The target is the DNA mismatch endonuclease (patch repair protein) from Hyphomicrobiales.

Target sequence: MADILSQQERSALMARIKGKDTKPEMLVRRGLFRKGYRFRLHRQVGLSRPDIVLGPRKVAIFIHGCFWHQHDRCRHYRLPKSNIEFWRGKLSKNSLRDRQNVEALHRAGWRVALIWECGARDPDLIEELSGWIDRTQSFFVASEAGGLRSVELIDNLELPPTEK

Starting binder sequence: DDDDDEEDREFIEFLIKKFGDDPEVGPIFKRLKRLAEEEGPRAAVRILQEVALDAYFELRDEFEEWRRNR

Predicted complex (target, then binder):
């Protein structure tokens, strides 16, 4: 493929189309792309829409904000003091949906990575995640406190505990 | 596959709708549209990914928001 864009045109794109802050999702996307992975973003898979979808490998990757998804035992998760009942209701819906979506993906033969926002800046993340993508363990989890782990059980993904 | 081609074609049409008249980047996106017509939409998207990856990811987020709101 010939050089369809000059260096000046490339610079114009990057200057005109730029983000203000590097989001956790961007760190993961860039890392995987530079490792040679190709993927779709936000593609519907069953009832869920994972942030990153590697279709041929049946790998779904979620990058979760610790507040919105009630990251279990995370120091970055805190309920707002005002309107507590509203927030409890809203967040409980998210966590139930999260668990149901992961369970459904797993049942359908998908492998699932869950990257908590607090773990998204780990300098080893891309290397460990790519290693997991190339292997067979059912799940991968990344968090600040828990580190980077390949795991076999949904209960190891640091999702909030379910009620009895 | 056909779903990948349709998504990439729609993405390029989004770029033209949003930026086609922009004096700095409009001509770039029009050339990518011509490449998509000649070589297929995935070839055009691959060029953008290889040349300006961060811009590509930002544009994909804008496209996703646009697609959800239409």
């Amino acid at each position: 493929m010939a050089d369809i864009l000059s260096q000046q045109e490339r610079s114009a794109l990057m200057a005109r189309i730029k983000g203000k802050d590097t989001k956790p999702e961007m760190l993961v996307r860039r890392g995987l792309f530079r490792k040679g992975y190709r993927f779709r973003l936000h593609r519907q898979v069953g009832l869920s829409r994972p942030d990153i979808v590697l279709g041929p490998r049946k790998v779904a990757i979620f990058i979760h904000g610790c507040f919105w998804h009630q990251h279990d035992r995370c120091r970055h998760y805190r309920l707002p003091k005002s309107n507590i009942e509203f927030w409890r209701g809203k967040l409980s819906k998210n966590s139930l949906r999260d668990r149901q979506n992961v369970e459904a993906l797993h049942r359908a033969g998908w492998r699932v990575a869950l990257i908590w926002e607090c773990g998204a800046r780990d300098p080893d993340l891309i290397e460990e995640l790519s290693g997991w993508i190339d292997r067979t363990q059912s799940f991968f989890v990344a968090s600040e406190a828990g580190g980077l782990r390949s795991v076999e059980l949904i209960d190891n993904l640091e999702l909030p505990p379910t009620e009895k | 596959d056909d779903d990948d081609d349709e998504e990439d074609r729609e993405f390029i049409e989004f770029l033209i709708k949003k930026f086609g008249d922009d004096p700095e980047v409009g001509p770039i996106f029009k050339r990518l549209k011509r490449l998509a017509e000649e070589e297929g939409p995935r070839a055009a998207v691959r060029i953008l990914q290889e040349v300006a990856l961060d811009a590509y990811f930002e544009l994909r987020d804008e496209f996703e928001e646009w697609r959800r709101n239409r």

All structures and binding outcomes described here are computer predictions, not measurements.

## Mutant 1: F19Y and E64M

With F19Y and E64M in the binder, the modelled interaction gets stronger. Phe19, in the first helix, rests against the target's Ile17, whereas Tyr19 finds no steady partner. In the fourth helix, Met64 lies against the target's His42 as Glu64 did, but without a charge. This pair alone cannot show which mutation helps. Both are carried forward in the template, the best design so far, on which each new mutant is built and against which it is judged.

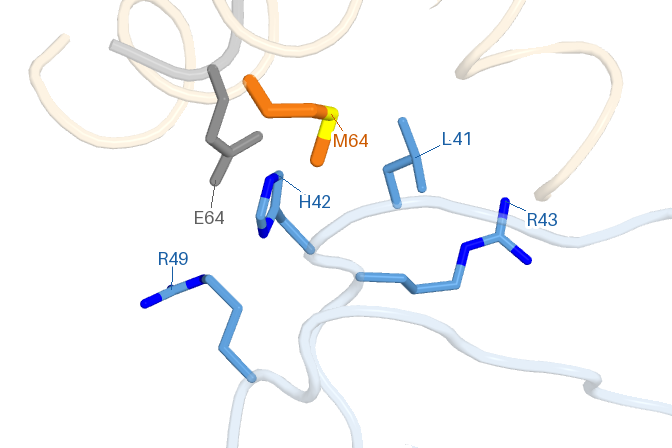
E64M beside the target's His42 and Arg49, with the old side chain in gray, the new one in orange and target residues in blue. These views use one predicted model apiece and draw its polar contacts as dashes; some don't hold up in repeat predictions, and the text doesn't count them.

## Mutant 2: V51G

V51G leaves the modelled interaction about the same. Val51, in the binder's third helix, touches the target's Leu5 and Arg10. Glycine gives up that packing and makes a backbone hydrogen bond to Arg10, which may offset the loss. The template is unchanged.

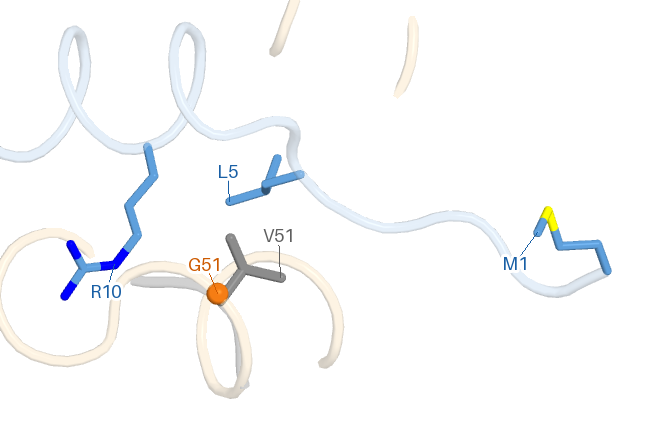
V51G with the target's Met1, Leu5 and Arg10.

## Mutant 3: I28A and I47V

Together, I28A and I47V strengthen the modelled interaction. In the second helix, Ala28 keeps the target's Glu9 and Leu13 as neighbours but no longer reaches Leu5. In the third, Val47 meets the target's Met1 and Leu5, where Ile47 met Ile4. The binder's Arg31 and Leu32 also gain contact with Leu5, so smaller side chains may let the target's N-terminal segment settle more comfortably. Both mutations join the template.

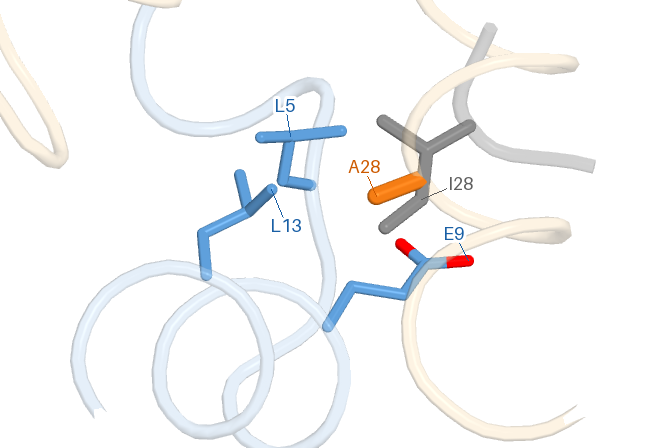
I28A with the target's Leu5, Glu9 and Leu13.

## Mutant 4: V51G

On the updated template, V51G again makes no appreciable difference to the modelled interaction. Valine's contacts with the target's Leu5 and Arg10 give way to the same backbone hydrogen bond, while the binder's Arg31 and Leu32 lose Leu5. The valine side chain appears dispensable, but stays in the template.

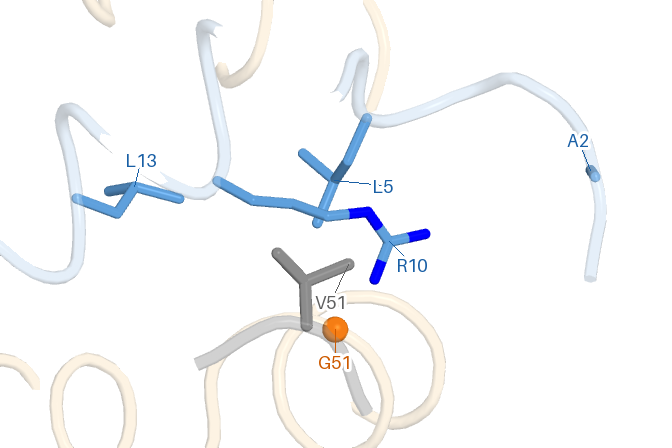
V51G among the target's Ala2, Leu5, Arg10 and Leu13.

## Mutant 5: M64E

The reversion M64E makes the modelled interaction much weaker. Glu64 still touches the target's His42 and even adds a salt bridge to Arg49, although the binder's Arg67 now sits near that same positive charge. An exposed salt bridge may not repay the cost of stripping water from a carboxylate beside His42. This single change supports Met64 as a contributor in mutant 1, and methionine is retained.

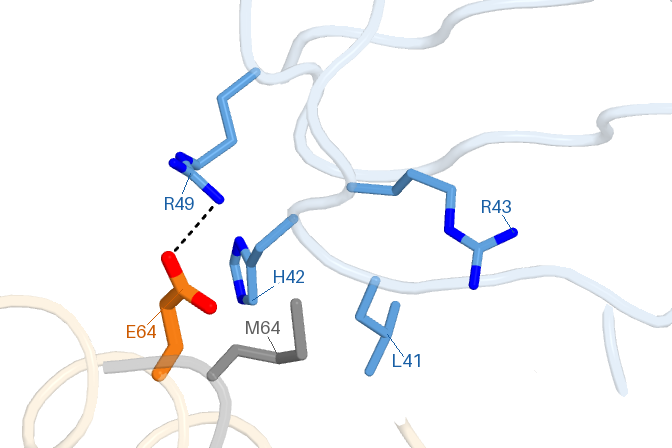
M64E near the target's His42 and Arg49.

## Mutant 6: Q49M and L53V

Combining Q49M with L53V sharply weakens the modelled interaction. The binder's positions 49 and 53, in the third and fourth helices, touch the target's Phe33 both before and after, so the contacts do not explain the loss. Valine is shorter than leucine and less suited to a helix, but its effect cannot be separated from that of Met49. Neither is kept.

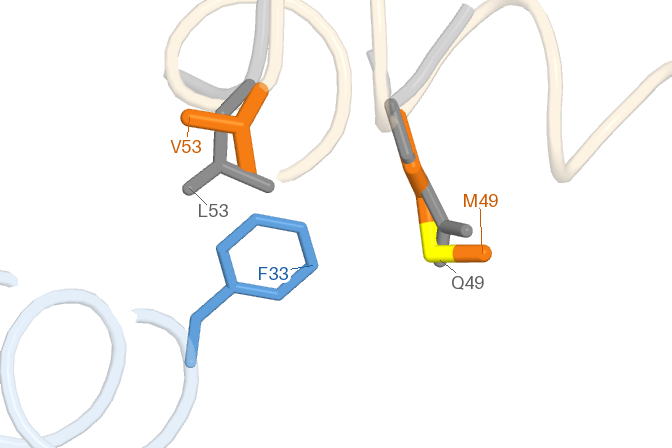
Q49M and L53V around the target's Phe33.

## Mutant 7: L59F

L59F yields a stronger modelled interaction. Like leucine, Phe59 in the fourth helix lies against the target's Arg16, and the binder's Asp22 and Glu24 now form salt bridges with that arginine. An aromatic ring offers a broad face to an arginine side chain and may hold it within reach of the two acids. Phe59 enters the template.

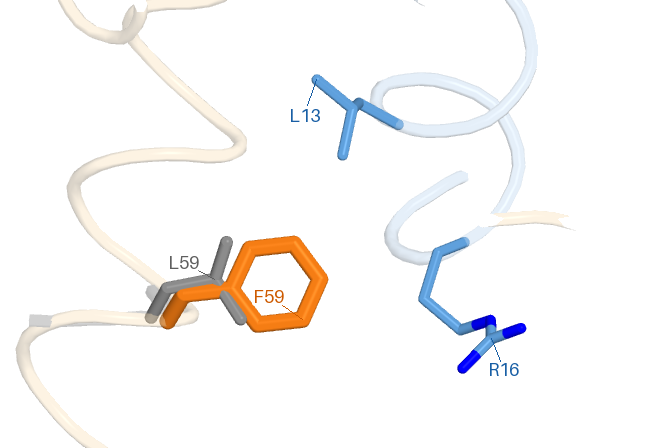
L59F with the target's Leu13 and Arg16.

## Mutant 8: E7D and F57Y

With E7D and F57Y, the modelled interaction becomes far weaker, and the binder can no longer be placed reliably. In the template, Glu7 in the first helix forms salt bridges with the target's Arg40 and Arg43, while Phe57 in the fourth nestles among Met26, Arg29, Arg30 and Phe39. A shorter acid might struggle to reach the arginines, and a hydroxyl might be poorly accommodated in that pocket. Either could be responsible, and both are discarded.

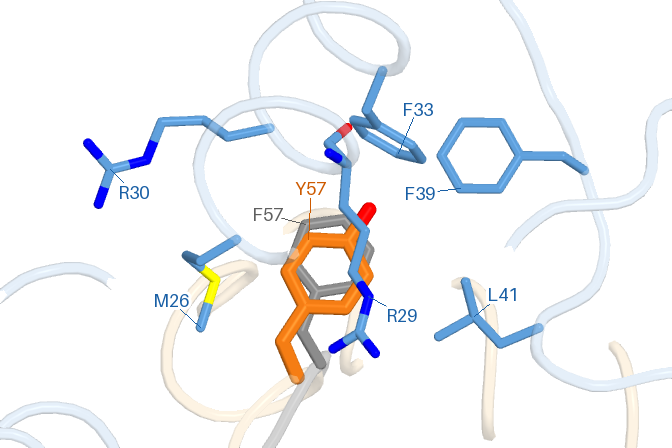
F57Y among the target's Met26, Arg29, Arg30 and Phe39.

## Mutant 9: V51G and R60Q

The modelled interaction strengthens when V51G is paired with R60Q. Gly51 again exchanges packing for a backbone hydrogen bond to the target's Arg10. Arg60, in the fourth helix, touches the target's Leu41 but brings a positive charge close to Arg40; Gln60 only grazes Leu41 and removes that repulsion. Since V51G alone was neutral on earlier templates, charge relief is the likelier explanation, although R60Q is not tested separately. Both are carried forward.

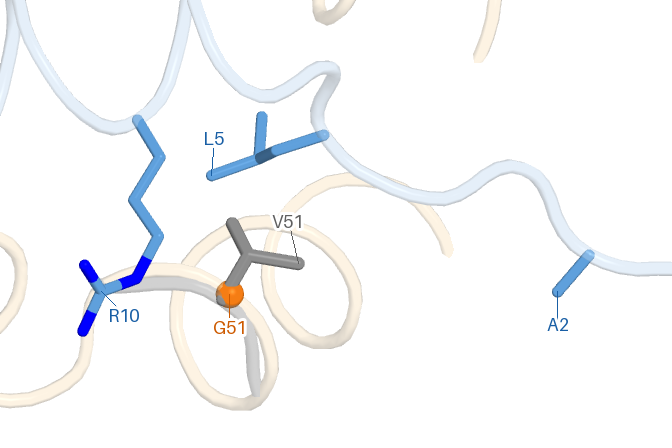
V51G beside the target's Ala2, Leu5 and Arg10.

## Mutant 10: E7D and F57E

E7D with F57E leaves a much weaker modelled interaction and no dependable binding geometry. The template's Glu7 pairs with the target's Arg40 and Arg43, and its Phe57 contacts Met26, Arg29, Phe39 and Leu41. Glutamate is probably a poor substitute on that largely nonpolar surface, despite the nearby arginine, but Asp7 confounds the comparison. The template stands.

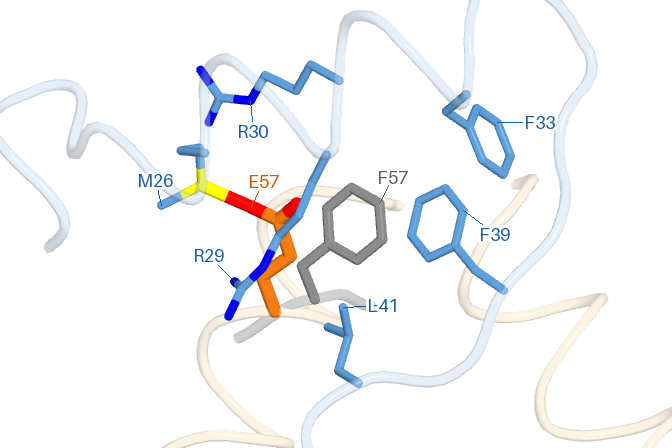
F57E with the target's Met26, Arg29, Phe39 and Leu41.

## Mutant 11: R42E and E58F

After R42E and E58F, the modelled interaction is essentially unchanged. Glu42, in the third helix, removes a positive charge near the target's Arg40 but gains no lasting contact. Phe58, in the fourth, keeps glutamate's contact with the target's Ile17 and adds Lys20, while the binder's Asp54 comes near the like-charged Asp21. Gains and losses may cancel, and neither mutation is adopted.

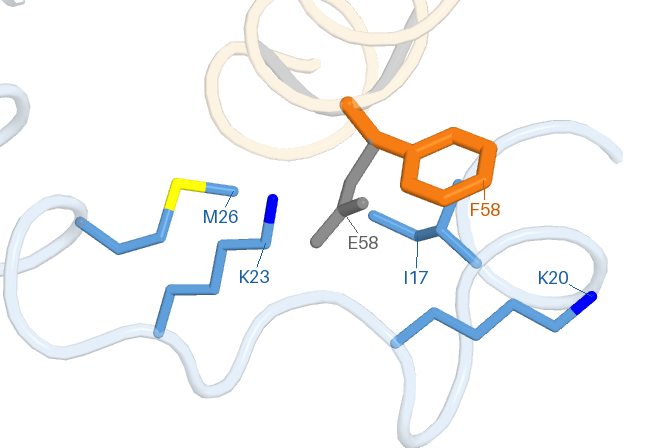
E58F near the target's Ile17 and Lys20.

## Mutant 12: Y19V and R42F

A much weaker modelled interaction follows Y19V and R42F. Tyr19 only brushes the target's Arg16, Arg42 sits near the target's Arg40, and neither replacement holds a steady contact. Elsewhere, the binder's Phe59 loses Arg16. The mutations may disturb the binder's own helix packing, though the contacts leave the cause open. Both are dropped.

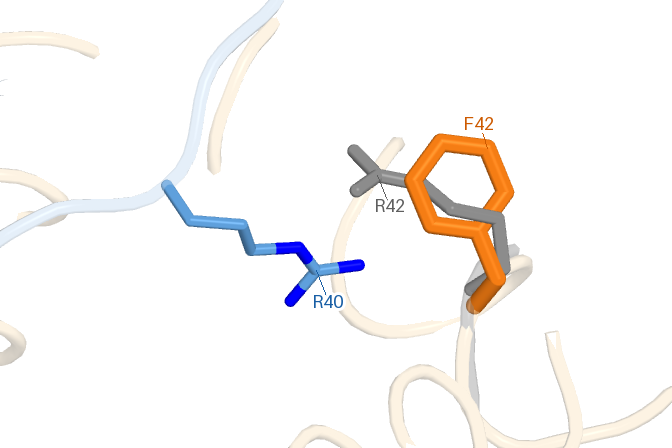
R42F and the target's Arg40.

## Mutant 13: E7D and F57R

Introducing E7D and F57R greatly weakens the modelled interaction, leaving the binder's position uncertain. Arginine would replace the ring that meets the target's Met26, Phe39 and Leu41 with a positive charge near Arg29. That seems unfavorable, but Asp7, which shortens the partner of the target's Arg40 and Arg43, is common to all three of these pairings and could itself account for them. The template is retained.

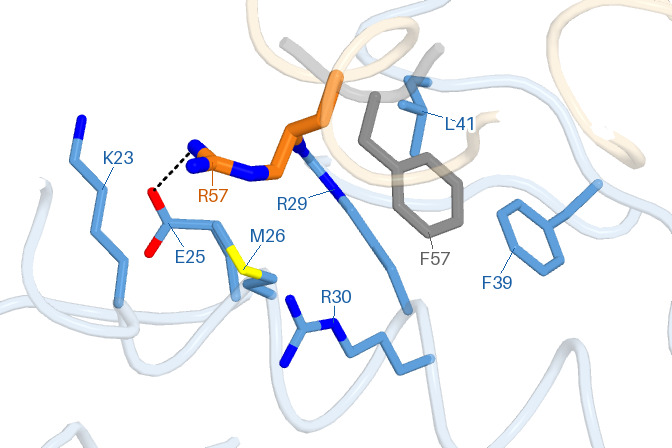
F57R among the target's Met26, Arg29, Arg30, Phe39 and Leu41.

## Mutant 14: A28E and Q49H

Under A28E and Q49H, the modelled interaction weakens severely and no trustworthy complex emerges. Ala28 lies against the target's Glu9, so glutamate there would plausibly add both bulk and repulsion. His49 also alters a contact with the target's Phe33, and may share the responsibility. Neither goes forward.

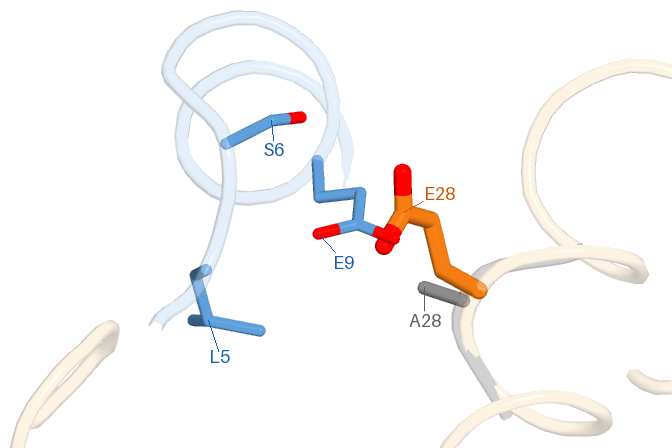
A28E, laid onto the earlier design's pose, near the target's Leu5, Ser6 and Glu9.

## Mutant 15: E7K and L35F

E7K and L35F make the modelled interaction considerably weaker. Lys7 forfeits the salt bridges to the target's Arg40 and Arg43, and only skims Leu41 and Arg43. In the second helix, Phe35 rests on the target's Ile4, where leucine scarcely reached Asp3, and the binder's Gly51 loses its hydrogen bond. Charge reversal beside two arginines is the most obvious suspect, though it is not isolated. The template stays as it is.

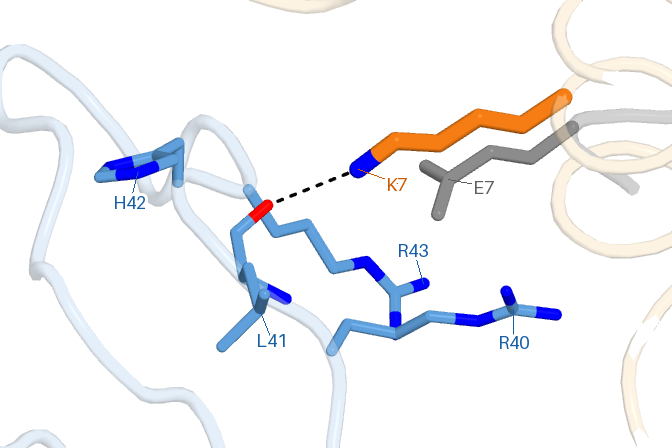
E7K facing the target's Arg40, Leu41 and Arg43.

## Mutant 16: L53W and F57D

The modelled interaction is far weaker with L53W and F57D. Trp53 extends beyond the target's Phe33 to Arg29, Arg30 and Phe39. Asp57 keeps Met26 and forms salt bridges with Arg29 and Arg30, but abandons Phe39 and Leu41. The new contacts apparently cannot replace a well-seated phenylalanine, although tryptophan may also crowd the site. Both are set aside.

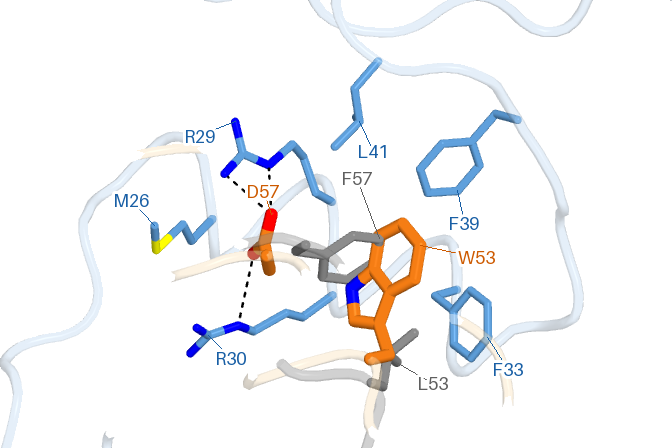
L53W and F57D with the target's Met26, Arg29, Arg30, Phe33 and Phe39.

## Mutant 17: D54Y

D54Y weakens the modelled interaction. Asp54, in the fourth helix, touches the target's Met26 and forms a salt bridge with Arg30. Tyr54 keeps Met26, adds Ile17, Lys20 and Asp21, and hydrogen bonds to the backbone of the last two, but loses the salt bridge. That charge pair seems worth more than the wider contact with the target's loop, and aspartate remains.

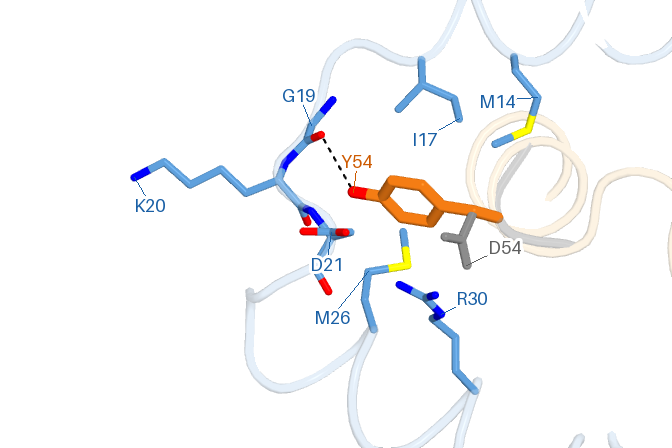
D54Y with the target's Ile17, Lys20, Asp21, Met26 and Arg30.

## Mutant 18: Y19F and Q60H

Y19F and Q60H give a weaker modelled interaction. Phe19 meets the target's Arg16 more fully than tyrosine does, and His60 does likewise with Leu41. However, the binder's Gly51 loses its hydrogen bond to Arg10 and Ala52 loses Met14. Closer local packing may come at a price elsewhere, and the template is kept.

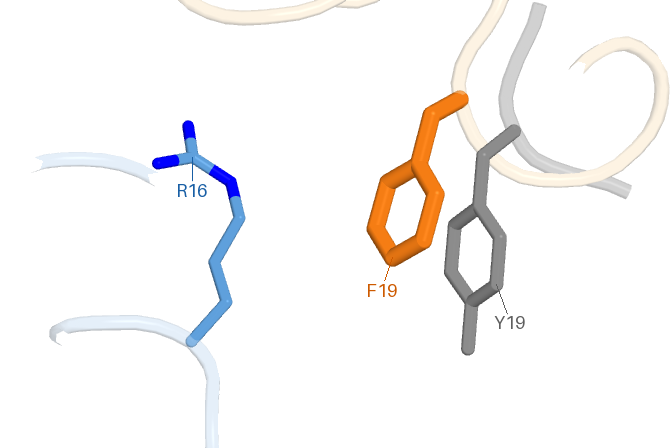
Y19F beside the target's Arg16.

## Mutant 19: L53F and D54E

With L53F and D54E, the modelled interaction gets weaker. Phe53 touches the target's Arg30 as well as Phe33. Glu54 lies against Met14 and Arg30 but lacks aspartate's salt bridge, which passes to the binder's Glu58, and Asp61 loses its hydrogen bond to the target's His42. The larger side chains may shift the fourth helix, though their effects are not separable. Neither is retained.

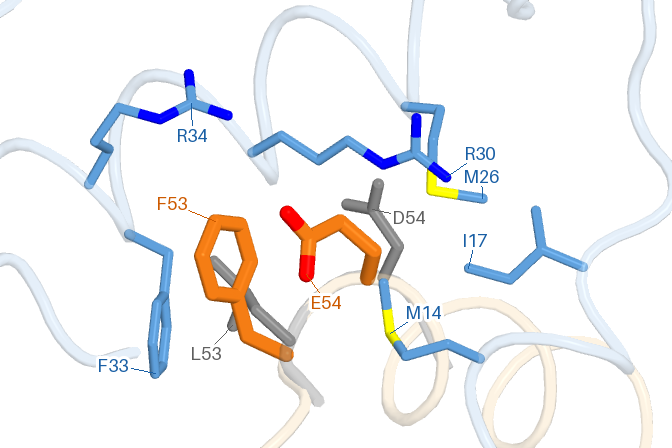
L53F and D54E with the target's Met14, Arg30 and Phe33.

## The final design

The best design overall is mutant 9, which carries F19Y, I28A, I47V, V51G, L59F, R60Q and E64M. Its modelled interaction is far stronger than that of the starting binder, and its interface is predicted with confidence.

Final binder sequence: DDDDDEEDREFIEFLIKKYGDDPEVGPAFKRLKRLAEEEGPRAAVRVLQEGALDAYFEFQDEFMEWRRNR

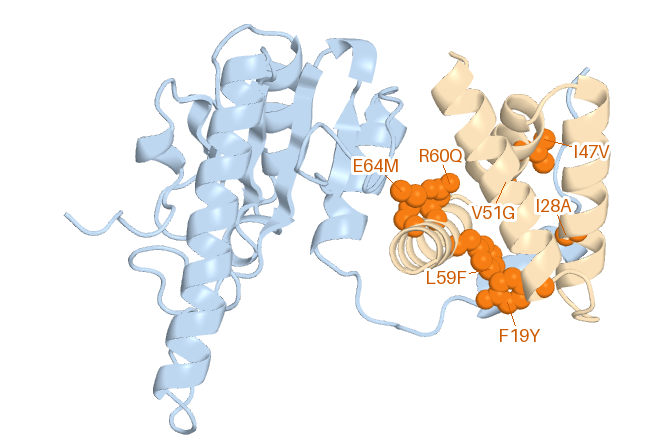
The final complex, with the target in pale blue, the binder in pale orange and side chains that differ from the start as orange spheres.

## What the target wants from a binder

The predictions favor acids opposite the target's arginines: the binder's Asp4, Glu7 and Asp8 at the Arg40 and Arg43 patch, Asp22 at Arg16, Asp54 at Arg30 and Asp61 at Arg29. Between these charge pairs, they favor nonpolar side chains along the fourth helix: Leu53 against the target's Phe33, Phe57 among Met26, Phe39 and Leu41, Phe59 against Leu13 and Arg16, and Met64 against His42. Single mutations support the choices at positions 54, 59 and 64, whereas Glu7, Gln49, Leu53 and Phe57 are supported only by paired changes.

Near the target's N-terminus, the predictions lean towards the smaller Ala28 and Val47 and tolerate Gly51, while a neutral Gln60 appears to suit the neighbourhood of the target's Arg40. They argue against a positive charge at binder position 7, an acid at 28 or 64, polar replacements for Phe57, and larger side chains at 53 and 54. An extra contact or salt bridge does not by itself improve predicted binding, particularly when it displaces one that already fits.